A tyrosine stands on a β-strand, with a proline two places along and several lysines in the neighborhood. This is our site, on the S1 motif domain of the small ribosomal subunit protein bS1 from Neisseria meningitidis serogroup B, and our binder is an antibody Fv. Every structure and every effect on binding here comes from computation, with nothing measured.

Here is the target: GSLVKGSVKSVDAKGAVIALSDEVEGYLPASEFAADRVEDLTTKLKEGDEVEAVIVTVDRKNRSIKLSVK

And here is the starting antibody: VH: QVQLKESGPGLVQPSQTLSLTCTVSGFSLTDYGVNWVRQATGRGLEWMGGVDDDGDTDYNSALKSRLTITRDTSKSQVFLKMHSLQSEDTATYYCARVQILGILPDYALDAWGQGTTVTVSS VL: DIQMTQSPASLSASLGETVTIECRASEDISFGLAWYQQKPGKSPQLLIYNFDDLHTGVPSRFSGSGSGTQYSLKINSLQSEDVASYFCQHGSSTSFTFGGGTKLELK

Predicted structure:
């Protein structure tokens, strides 16, 4: 449940990869971006955008974190 | 073209060790993981384990004590060794390539071998 | 480990009908929900990944939906080539878990 900030490294219609640090990335599914369904996340985010999100799940083996903006 | 092919003995005695080989082509084992999945006749699919592109292995907890998966990247081969076979291990054994499709960590098995049938009898 | 519960175990339907197959995860899943089709005597083939994305070559009459713990596969306008067993699956970097399967037959 921690609040974190990062920048969009890549984005497609279904989600974005958020750089949280040099070695840590978070994944933001489009379904976790807004209360209303977002059909194409590229209409909302682009590479380089800053994003503030909440940590939902952590996978330490792959250094991957599921994020939510909601 | 991505291909996977399983090979090994068709008939094995109880308590013996099963050794299977998955030979791959059209991709490098250093770029993709490979998993083993088995299916008893008329039954569902059971994930057994796999080796990822870094060479790390993970196993189904129910099989972990008797299962070893290894690979030889220079020969494009992945190996399954499972000891203490019993009749319940009679199944078709598949190898399949692990793919992350898109940018999210959505792991799926996007290419499958034809399978090899192993019968365990007394 | 996440467990996947699939229903129904078997299903009979007529050509042209719409069918729905259900899959429930033992806990909320973040990523890695896929569906596989296995025609009689053949290897499984990836049908849908990432909840609702069709794999290359899969007809648009197939669709996926769901979130959290509840997921569905829908086949609109059933065709004879759709006779198969269908499996949902959760996959992660460390484990894969299949549902028990649904055998689809024509009436």
């Amino acid at each position: 449940g921690s609040l974190v900030k990062g920048s969009v490294k890549s984005v497609d219609a279904k989600g974005a990869v958020i750089a949280l640090s040099d070695e840590v990335e978070g994944y933001l599914p489009a379904s976790e971006f807004a209360a209303d369904r977002v059909e194409d996340l590229t209409t909302k985010l682009k590479e380089g955008d800053e994003v503030e999100a909440v940590i939902v799940t952590v996978d330490r083996k792959n250094r991957s974190i599921k994020l939510s903006v909601k | 073209q991505v291909q996977l092919k399983e090979s090994g003995p068709g008939l094995v005695q109880p308590s013996q060790t099963l050794s299977l080989t998955c030979t791959v082509s059209g991709f490098s084992l250093t770029d993709y993981g490979v998993n083993w999945v088995r299916q008893a006749t008329g039954r569902g699919l059971e994930w057994m384990g796999g080796v990822d592109d870094d060479g790390d292995t993970d196993y189904n907890s129910a099989l972990k004590s008797r299962l070893t998966i290894t690979r030889d990247t220079s020969k494009s081969q992945v190996f399954l060794k499972m000891h203490s076979l019993q009749s319940e291990d009679t199944a078709t054994y598949y190898c399949a390539r692990v793919q992350i499709l898109g940018i999210l960590p959505d792991y799926a098995l996007d290419a499958w071998g034809q399978g090899t049938t192993v019968t365990v009898s007394s | 480990d996440i467990q996947m519960t699939q229903s129904p175990a078997s299903l009979s339907a007529s050509l042209g009908e719409t069918v729905t197959i259900e899959c429930r995860a033992s806990e909320d899943i973040s990523f890695g929900l896929a569906w596989y089709q296995q025609k009689p005597g053949k290897s499984p083939q990836l049908l849908i990944y990432n909840f609702d994305d069709l794999h290359t070559g899969v007809p648009s009459r197939f669709s996926g939906s769901g979130s959290g713990t509840q997921y569905s596969l829908k086949i609109n306008s059933l065709q004879s080539e759709d006779v198969a067993s269908y499996f949902c699956q959760h996959g992660s970097s460390t484990s894969f878990t299949f549902g028990g399967g649904t055998k689809l037959e024509l009436k």

Antibody residues carry H: or L: for the heavy or light chain, and target residues have no prefix. Numbering runs sequentially along each chain, without a standard antibody scheme.

That tyrosine is Y27. At the start, H:L104 and H:P105 of CDR-H3 rest against it, as does L:F31 of CDR-L1, while H:I103 lies across the strands bearing V11 and V17. Around them, L:D52 and L:D53 form salt bridges with K14, and H:D58 forms one with K61. Each design is built on the running best and compared with it.

We begin with L:T94D, in CDR-L3, and predicted affinity stays about level. The threonine leans on K61, whereas the aspartate only grazes it. An acid beside a lysine sounds attractive, but no salt bridge forms in this model, and we keep the starting antibody.

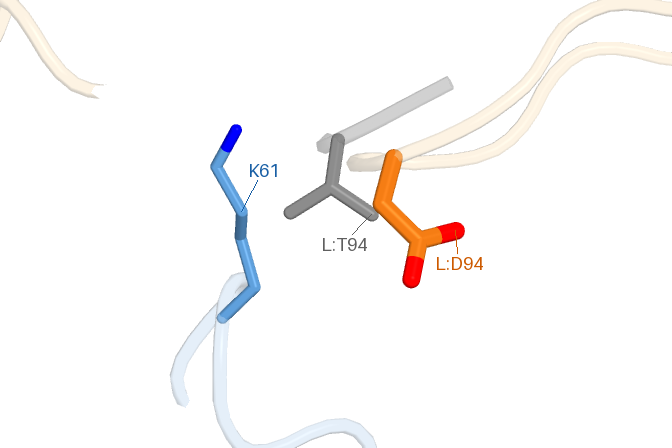
L:T94D beside K61, with the old side chain in gray, the new one in orange and the target in blue. Each close-up shows one of several predicted models, with close polar atoms joined by dashes; the text follows the consensus of the predictions, so the two can differ.

Next is H:L104P, in CDR-H3, and it ranks lower. The leucine covers G15, Y27 and P29; with proline, the model cannot place the antibody reliably. Proline has less reach and constrains the backbone, and either could spoil the fit. The leucine stays.

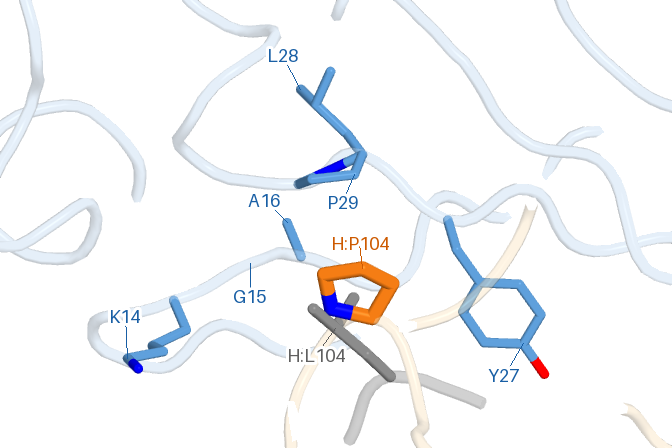
H:L104P laid onto the earlier pose, near G15, Y27 and P29.

Next door, H:I103N is disfavored by the calculation. Isoleucine lies against V11, D12, G15, A16 and V17, and the asparagine variant has no dependable pose. The likely reason is that a polar amide makes a poor partner for this largely nonpolar patch. We keep isoleucine.

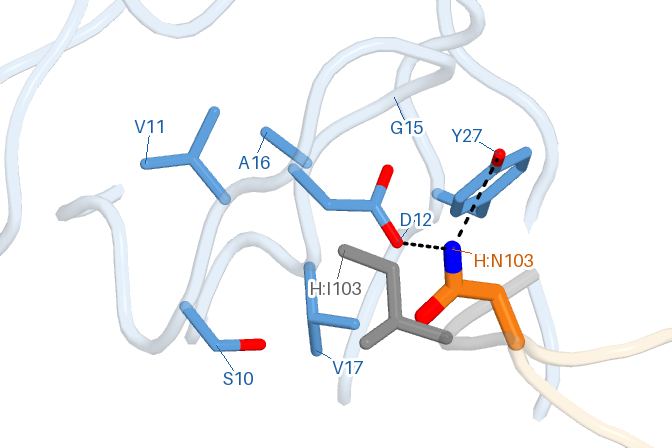
H:I103N with S10, V11, D12, A16 and V17.

With L:S30W, in CDR-L1, predicted affinity rises. Serine reaches only K66, but tryptophan spreads over P29, E32, V56, K66 and L67. Its broad ring presumably buries nonpolar surface that serine leaves open, including the hydrocarbon stems of the charged residues. Elsewhere, L:N50 gains a backbone hydrogen bond with K14, and L:D52 loses a salt bridge to R37. This becomes the running best.

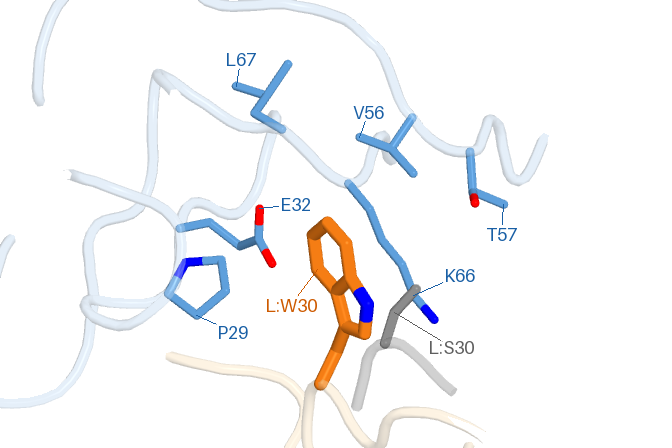
L:S30W among P29, E32, V56, K66 and L67.

H:I100R, in CDR-H3, leaves the ranking about where it is. The isoleucine has no lasting contact with the target, and the longer arginine just brushes Y27, apparently too lightly to matter. The edit is set aside.

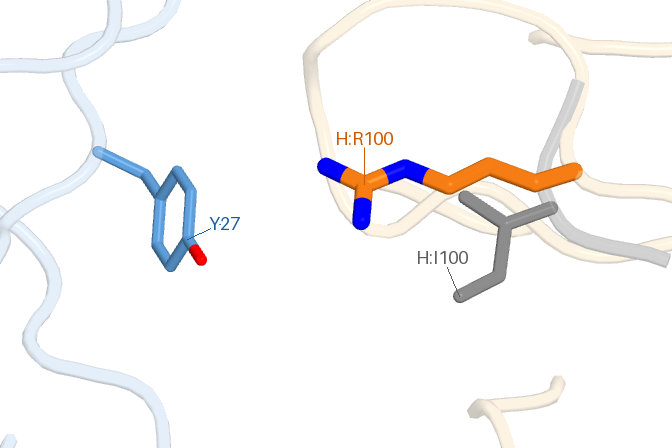
H:I100R near Y27.

Now take H:D56Y, L:W30R and L:D52Y together: the design is far less likely to bind, by the model. No reliable complex emerges. H:D56 has no steady contact to lose, but the other edits remove the tryptophan's broad footprint and a salt bridge to K14. Either loss could hurt, and we cannot separate them. None of these edits is kept.

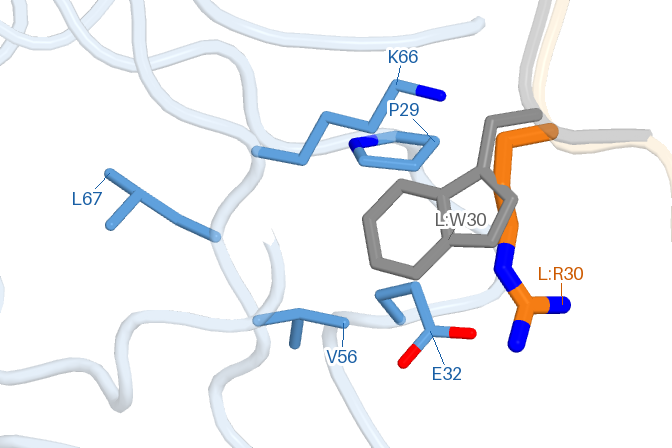
L:W30R laid onto the earlier pose, with P29, E32, V56, K66 and L67.

L:F31I, in CDR-L1, ranks lower. The phenylalanine sits against Y27, P29 and K66, and with isoleucine the pose becomes uncertain. Both side chains are hydrophobic, so the difference is probably shape, with a flat ring fitting here better than a branched chain. Phenylalanine remains.

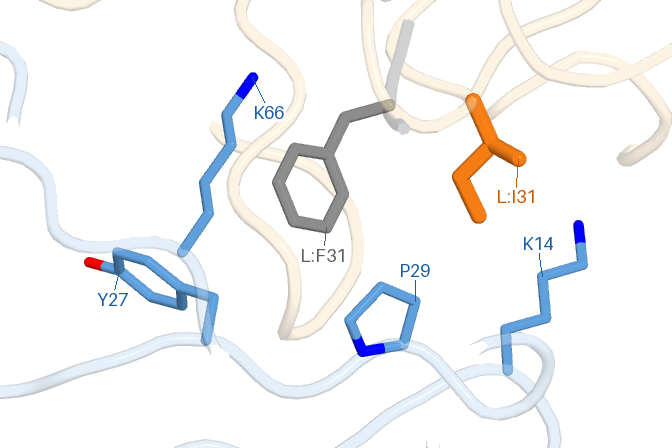
L:F31I near Y27, P29 and K66.

L:T94D returns, now alongside the tryptophan, and the calculation is again indifferent. Here the threonine has no steady contact, while the aspartate does form a salt bridge with K61. An exposed ion pair may barely repay the cost of displacing water. The running best is unchanged.

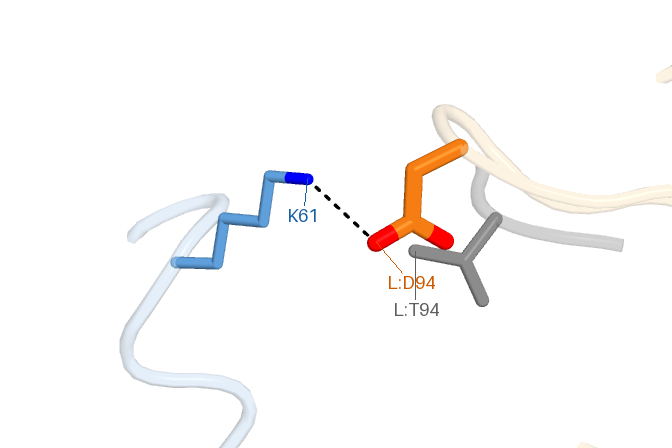
L:T94D and the target's K61.

For H:I103L, L:F31Y, L:Y49L and L:N50S together, predicted affinity falls sharply. The edits disturb the contact with V11 and V17, the ring against Y27, and the surroundings of K14, which framework residue L:Y49 skims and L:N50 hydrogen-bonds. The substitutions look mild, but with no trustworthy pose we cannot say which does the damage. We discard them.

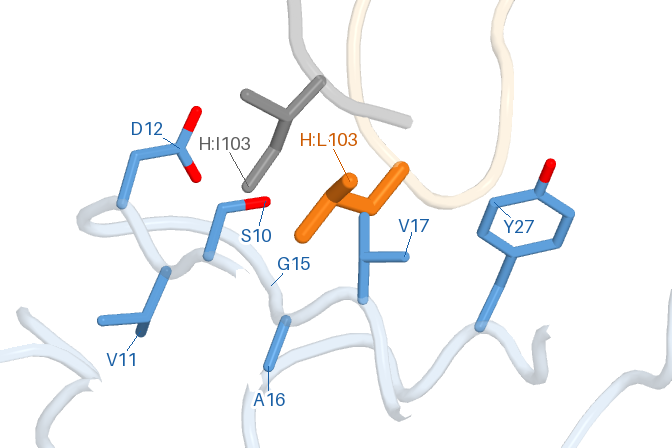
H:I103L laid onto the earlier pose, with S10, V11, D12 and V17.

The combination of H:I103F, H:L104P, L:W30S and L:D52T is strongly disfavored by the calculation. It has no settled pose. It repeats the proline that fares poorly alone, undoes the helpful tryptophan, removes an acid from K14 and puts a bulky ring where isoleucine meets the strands. Several losses may add up, and nothing carries forward.

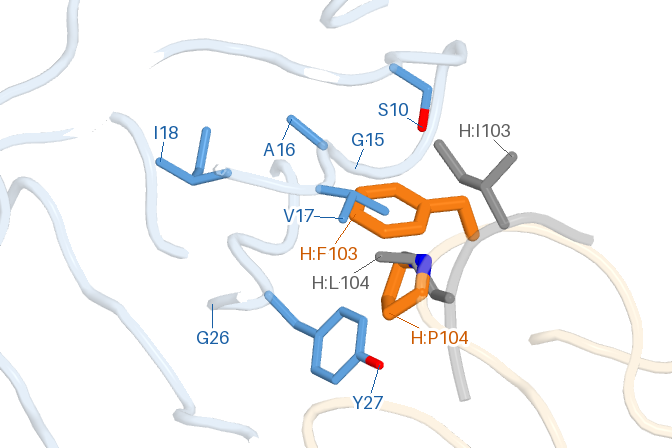
H:I103F and H:L104P laid onto the earlier pose, near G15, A16, V17 and Y27.

With H:I100R, H:D106N and L:S93Q, the design ranks higher. The edited residues hardly explain why: the arginine skims Y27, position H:106 has no steady contact either way, and glutamine touches N62 as lightly as serine does. Nearby, H:I103 gains a backbone hydrogen bond with D12 and H:L104 regains P29, although L:W30 and L:F31 give up some contacts. CDR-H3 may be seating differently. The whole set enters the running best.

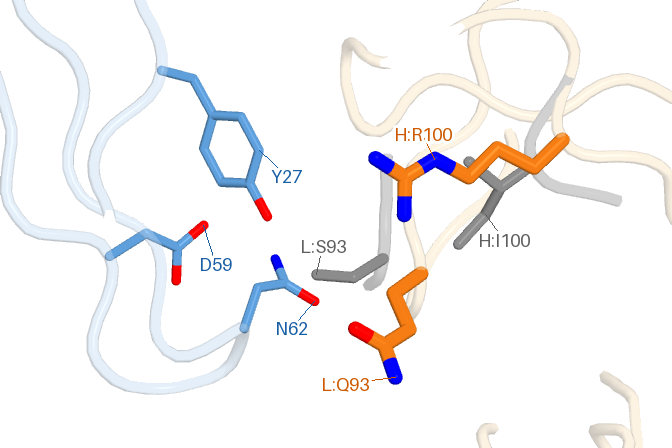
L:S93Q and H:I100R, with Y27, D59 and N62.

H:L104I, L:F51W and L:D52E make a design that is much less likely to bind, by the model. The original residues meet G15, Y27 and P29 on the heavy side and K14 on the light side; the variant cannot be placed with confidence. Each edit preserves chemical character while changing branching, bulk or length, which suggests that geometry matters somewhere in this set. We leave all three behind.

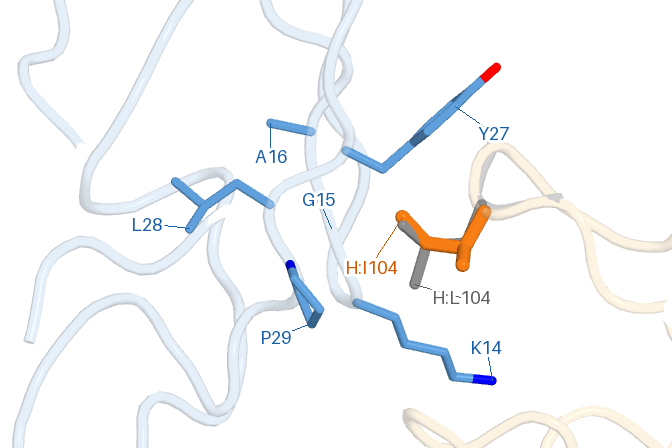
H:L104I near G15, Y27 and P29.

Then come H:D58E, L:D52S and L:S92Y, and predicted affinity drops steeply. In the running best, H:D58 and L:S92 only graze K61 and N62, respectively, while L:D52 pairs with K14. Losing that pair is a plausible cause, as is crowding by the new tyrosine, but the pose is too uncertain to decide. These edits are dropped.

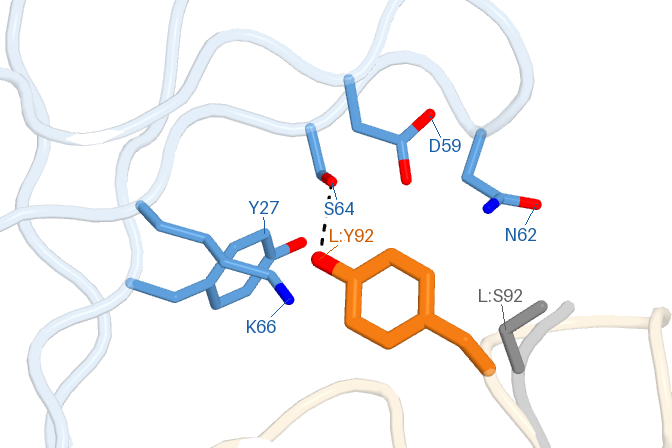
L:S92Y with Y27, D59, N62, S64 and K66.

L:S92D, in CDR-L3, is favored by the calculation. Aspartate, like serine, makes only glancing contact with N62, so the benefit seems indirect. L:W30 recovers L67, L:F31 recovers Y27 and K66, and L:D28 no longer sits close to the like-charged E32, though L:F51 eases off K14. Perhaps CDR-L1 settles more comfortably. We take this as the running best.

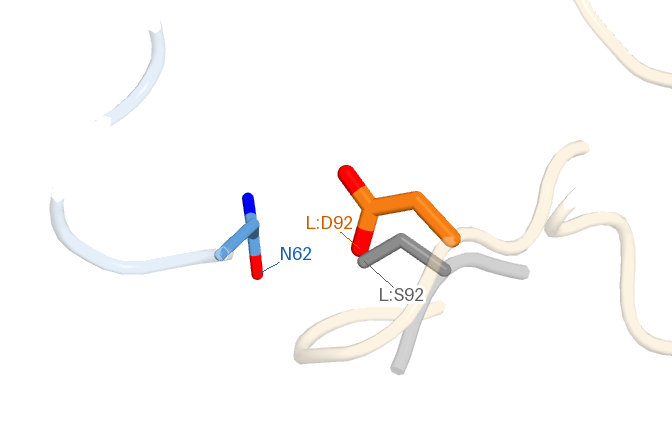
L:S92D beside N62.

H:L109M, in CDR-H3, ranks about the same. Neither leucine nor methionine engages the target steadily, so there is little for the swap to change. L:D92 comes near the like-charged D59, with no evident net cost. We stay with leucine.

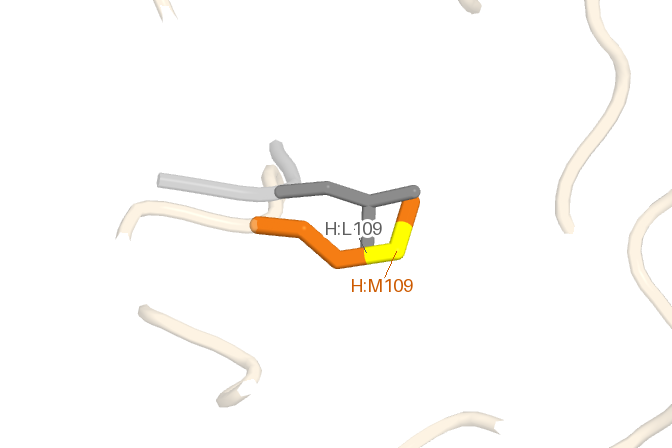
H:L109M, with no target residue close enough to be drawn.

The light-chain set L:F31Y, L:N50Y, L:D53Y and L:T94S ranks far lower. This time we have a pose to read. L:Y31 leaves Y27 and K66 for S31 and E32, hydrogen-bonding to the latter. K14 loses its hydrogen bond with L:N50 and its salt bridge with L:D53, getting only contact with tyrosines in return. The serine also gives up the threonine's hydrogen bond to N62. The new contacts apparently cannot make up for the old, and the running best stands.

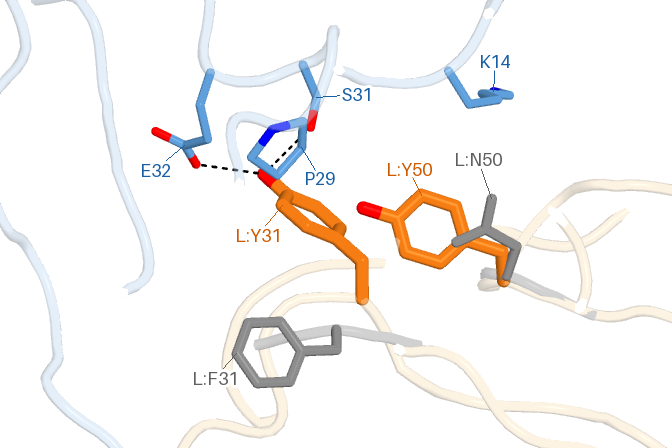
L:F31Y and L:N50Y near K14, P29, S31 and E32, with the old binder laid onto the new pose.

With H:Q99V, H:L101G, H:I103V and L:T94D, predicted affinity rises sharply. Positions H:99 and H:101 have no steady target contact before or after, so any effect there may come through the shape of CDR-H3. Valine lets go of G15 but keeps S10, V11, D12, A16 and V17, along with the backbone hydrogen bond to D12. L:D94 forms a salt bridge with K61 and preserves the hydrogen bond to N62, despite lying near D59. That aspartate is neutral alone in earlier backgrounds, and the other edits are never isolated, so the credit belongs to the group. This is now the running best.

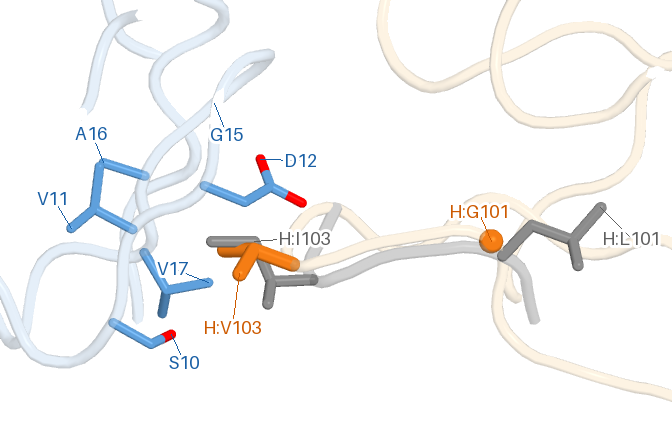
H:I103V and H:L101G, with S10, V11, D12, A16 and V17.

H:D58G, L:N50R, L:F51L and L:D94E together are heavily disfavored by the calculation. K61 loses its salt bridges: glycine has no side chain to offer, and glutamate touches the lysine without pairing with it. The arginine gains a salt bridge to D12 but brings positive charge close to K14, and the leucine loses the phenylalanine's faint contact there. A poorer charge match at both lysines is a reasonable reading. We keep none of this.

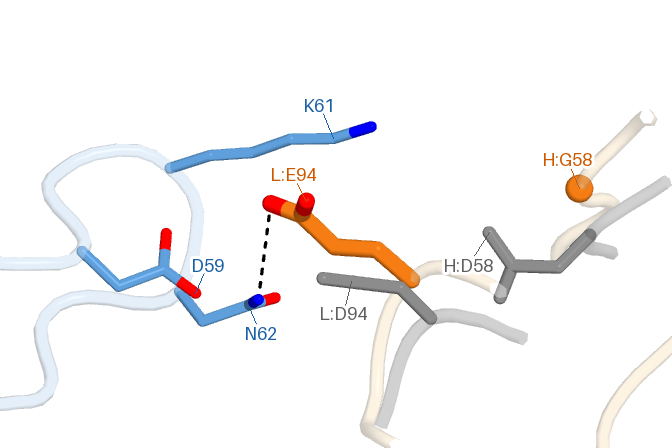
L:D94E and H:D58G, with D59, K61 and N62.

So the best design overall carries H:Q99V, H:I100R, H:L101G, H:I103V and H:D106N, together with L:S30W, L:S92D, L:S93Q and L:T94D. It ranks far above the start, and its predicted interface is confident.

Here is its sequence: VH: QVQLKESGPGLVQPSQTLSLTCTVSGFSLTDYGVNWVRQATGRGLEWMGGVDDDGDTDYNSALKSRLTITRDTSKSQVFLKMHSLQSEDTATYYCARVVRGGVLPNYALDAWGQGTTVTVSS VL: DIQMTQSPASLSASLGETVTIECRASEDIWFGLAWYQQKPGKSPQLLIYNFDDLHTGVPSRFSGSGSGTQYSLKINSLQSEDVASYFCQHGDQDSFTFGGGTKLELK

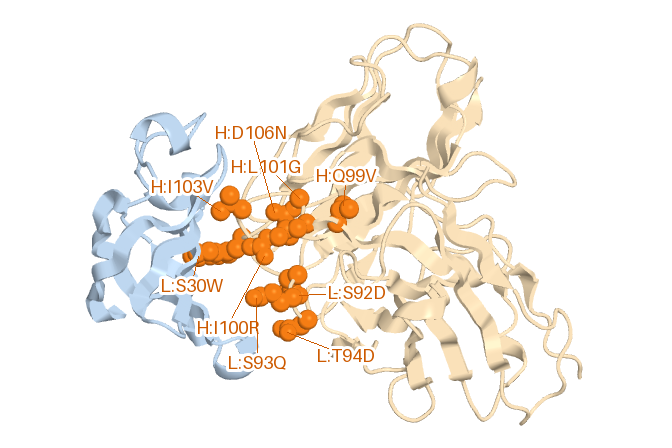
The whole final complex, with the target in pale blue, the binder in pale orange and the side chains that differ from the start as orange spheres.

What, then, does this target want? The predictions favor a close-fitting nonpolar center. That means a compact, β-branched side chain, valine or isoleucine, at H:103 against V11, A16 and V17, with a backbone hydrogen bond to D12. It means leucine at H:104, proline at H:105 and phenylalanine at L:31 around Y27. And it means tryptophan at L:30, reaching across P29, V56, K66 and L67, which is a gain we can assign to a single edit.

At the rim, the favored design meets lysines with aspartates: L:D52 and L:D53 at K14, supported by L:N50, and H:D58 and L:D94 at K61. Aspartate at L:92 also helps, apparently indirectly, although simply adding a salt bridge need not improve the ranking.

The calculations argue against asparagine at H:103, proline at H:104 and isoleucine at L:31. They also suggest caution about replacing the tryptophan, or removing or lengthening the aspartates facing the lysines, though that evidence comes from grouped edits. On this surface, the predictions favor side chains that match in shape as well as in chemistry.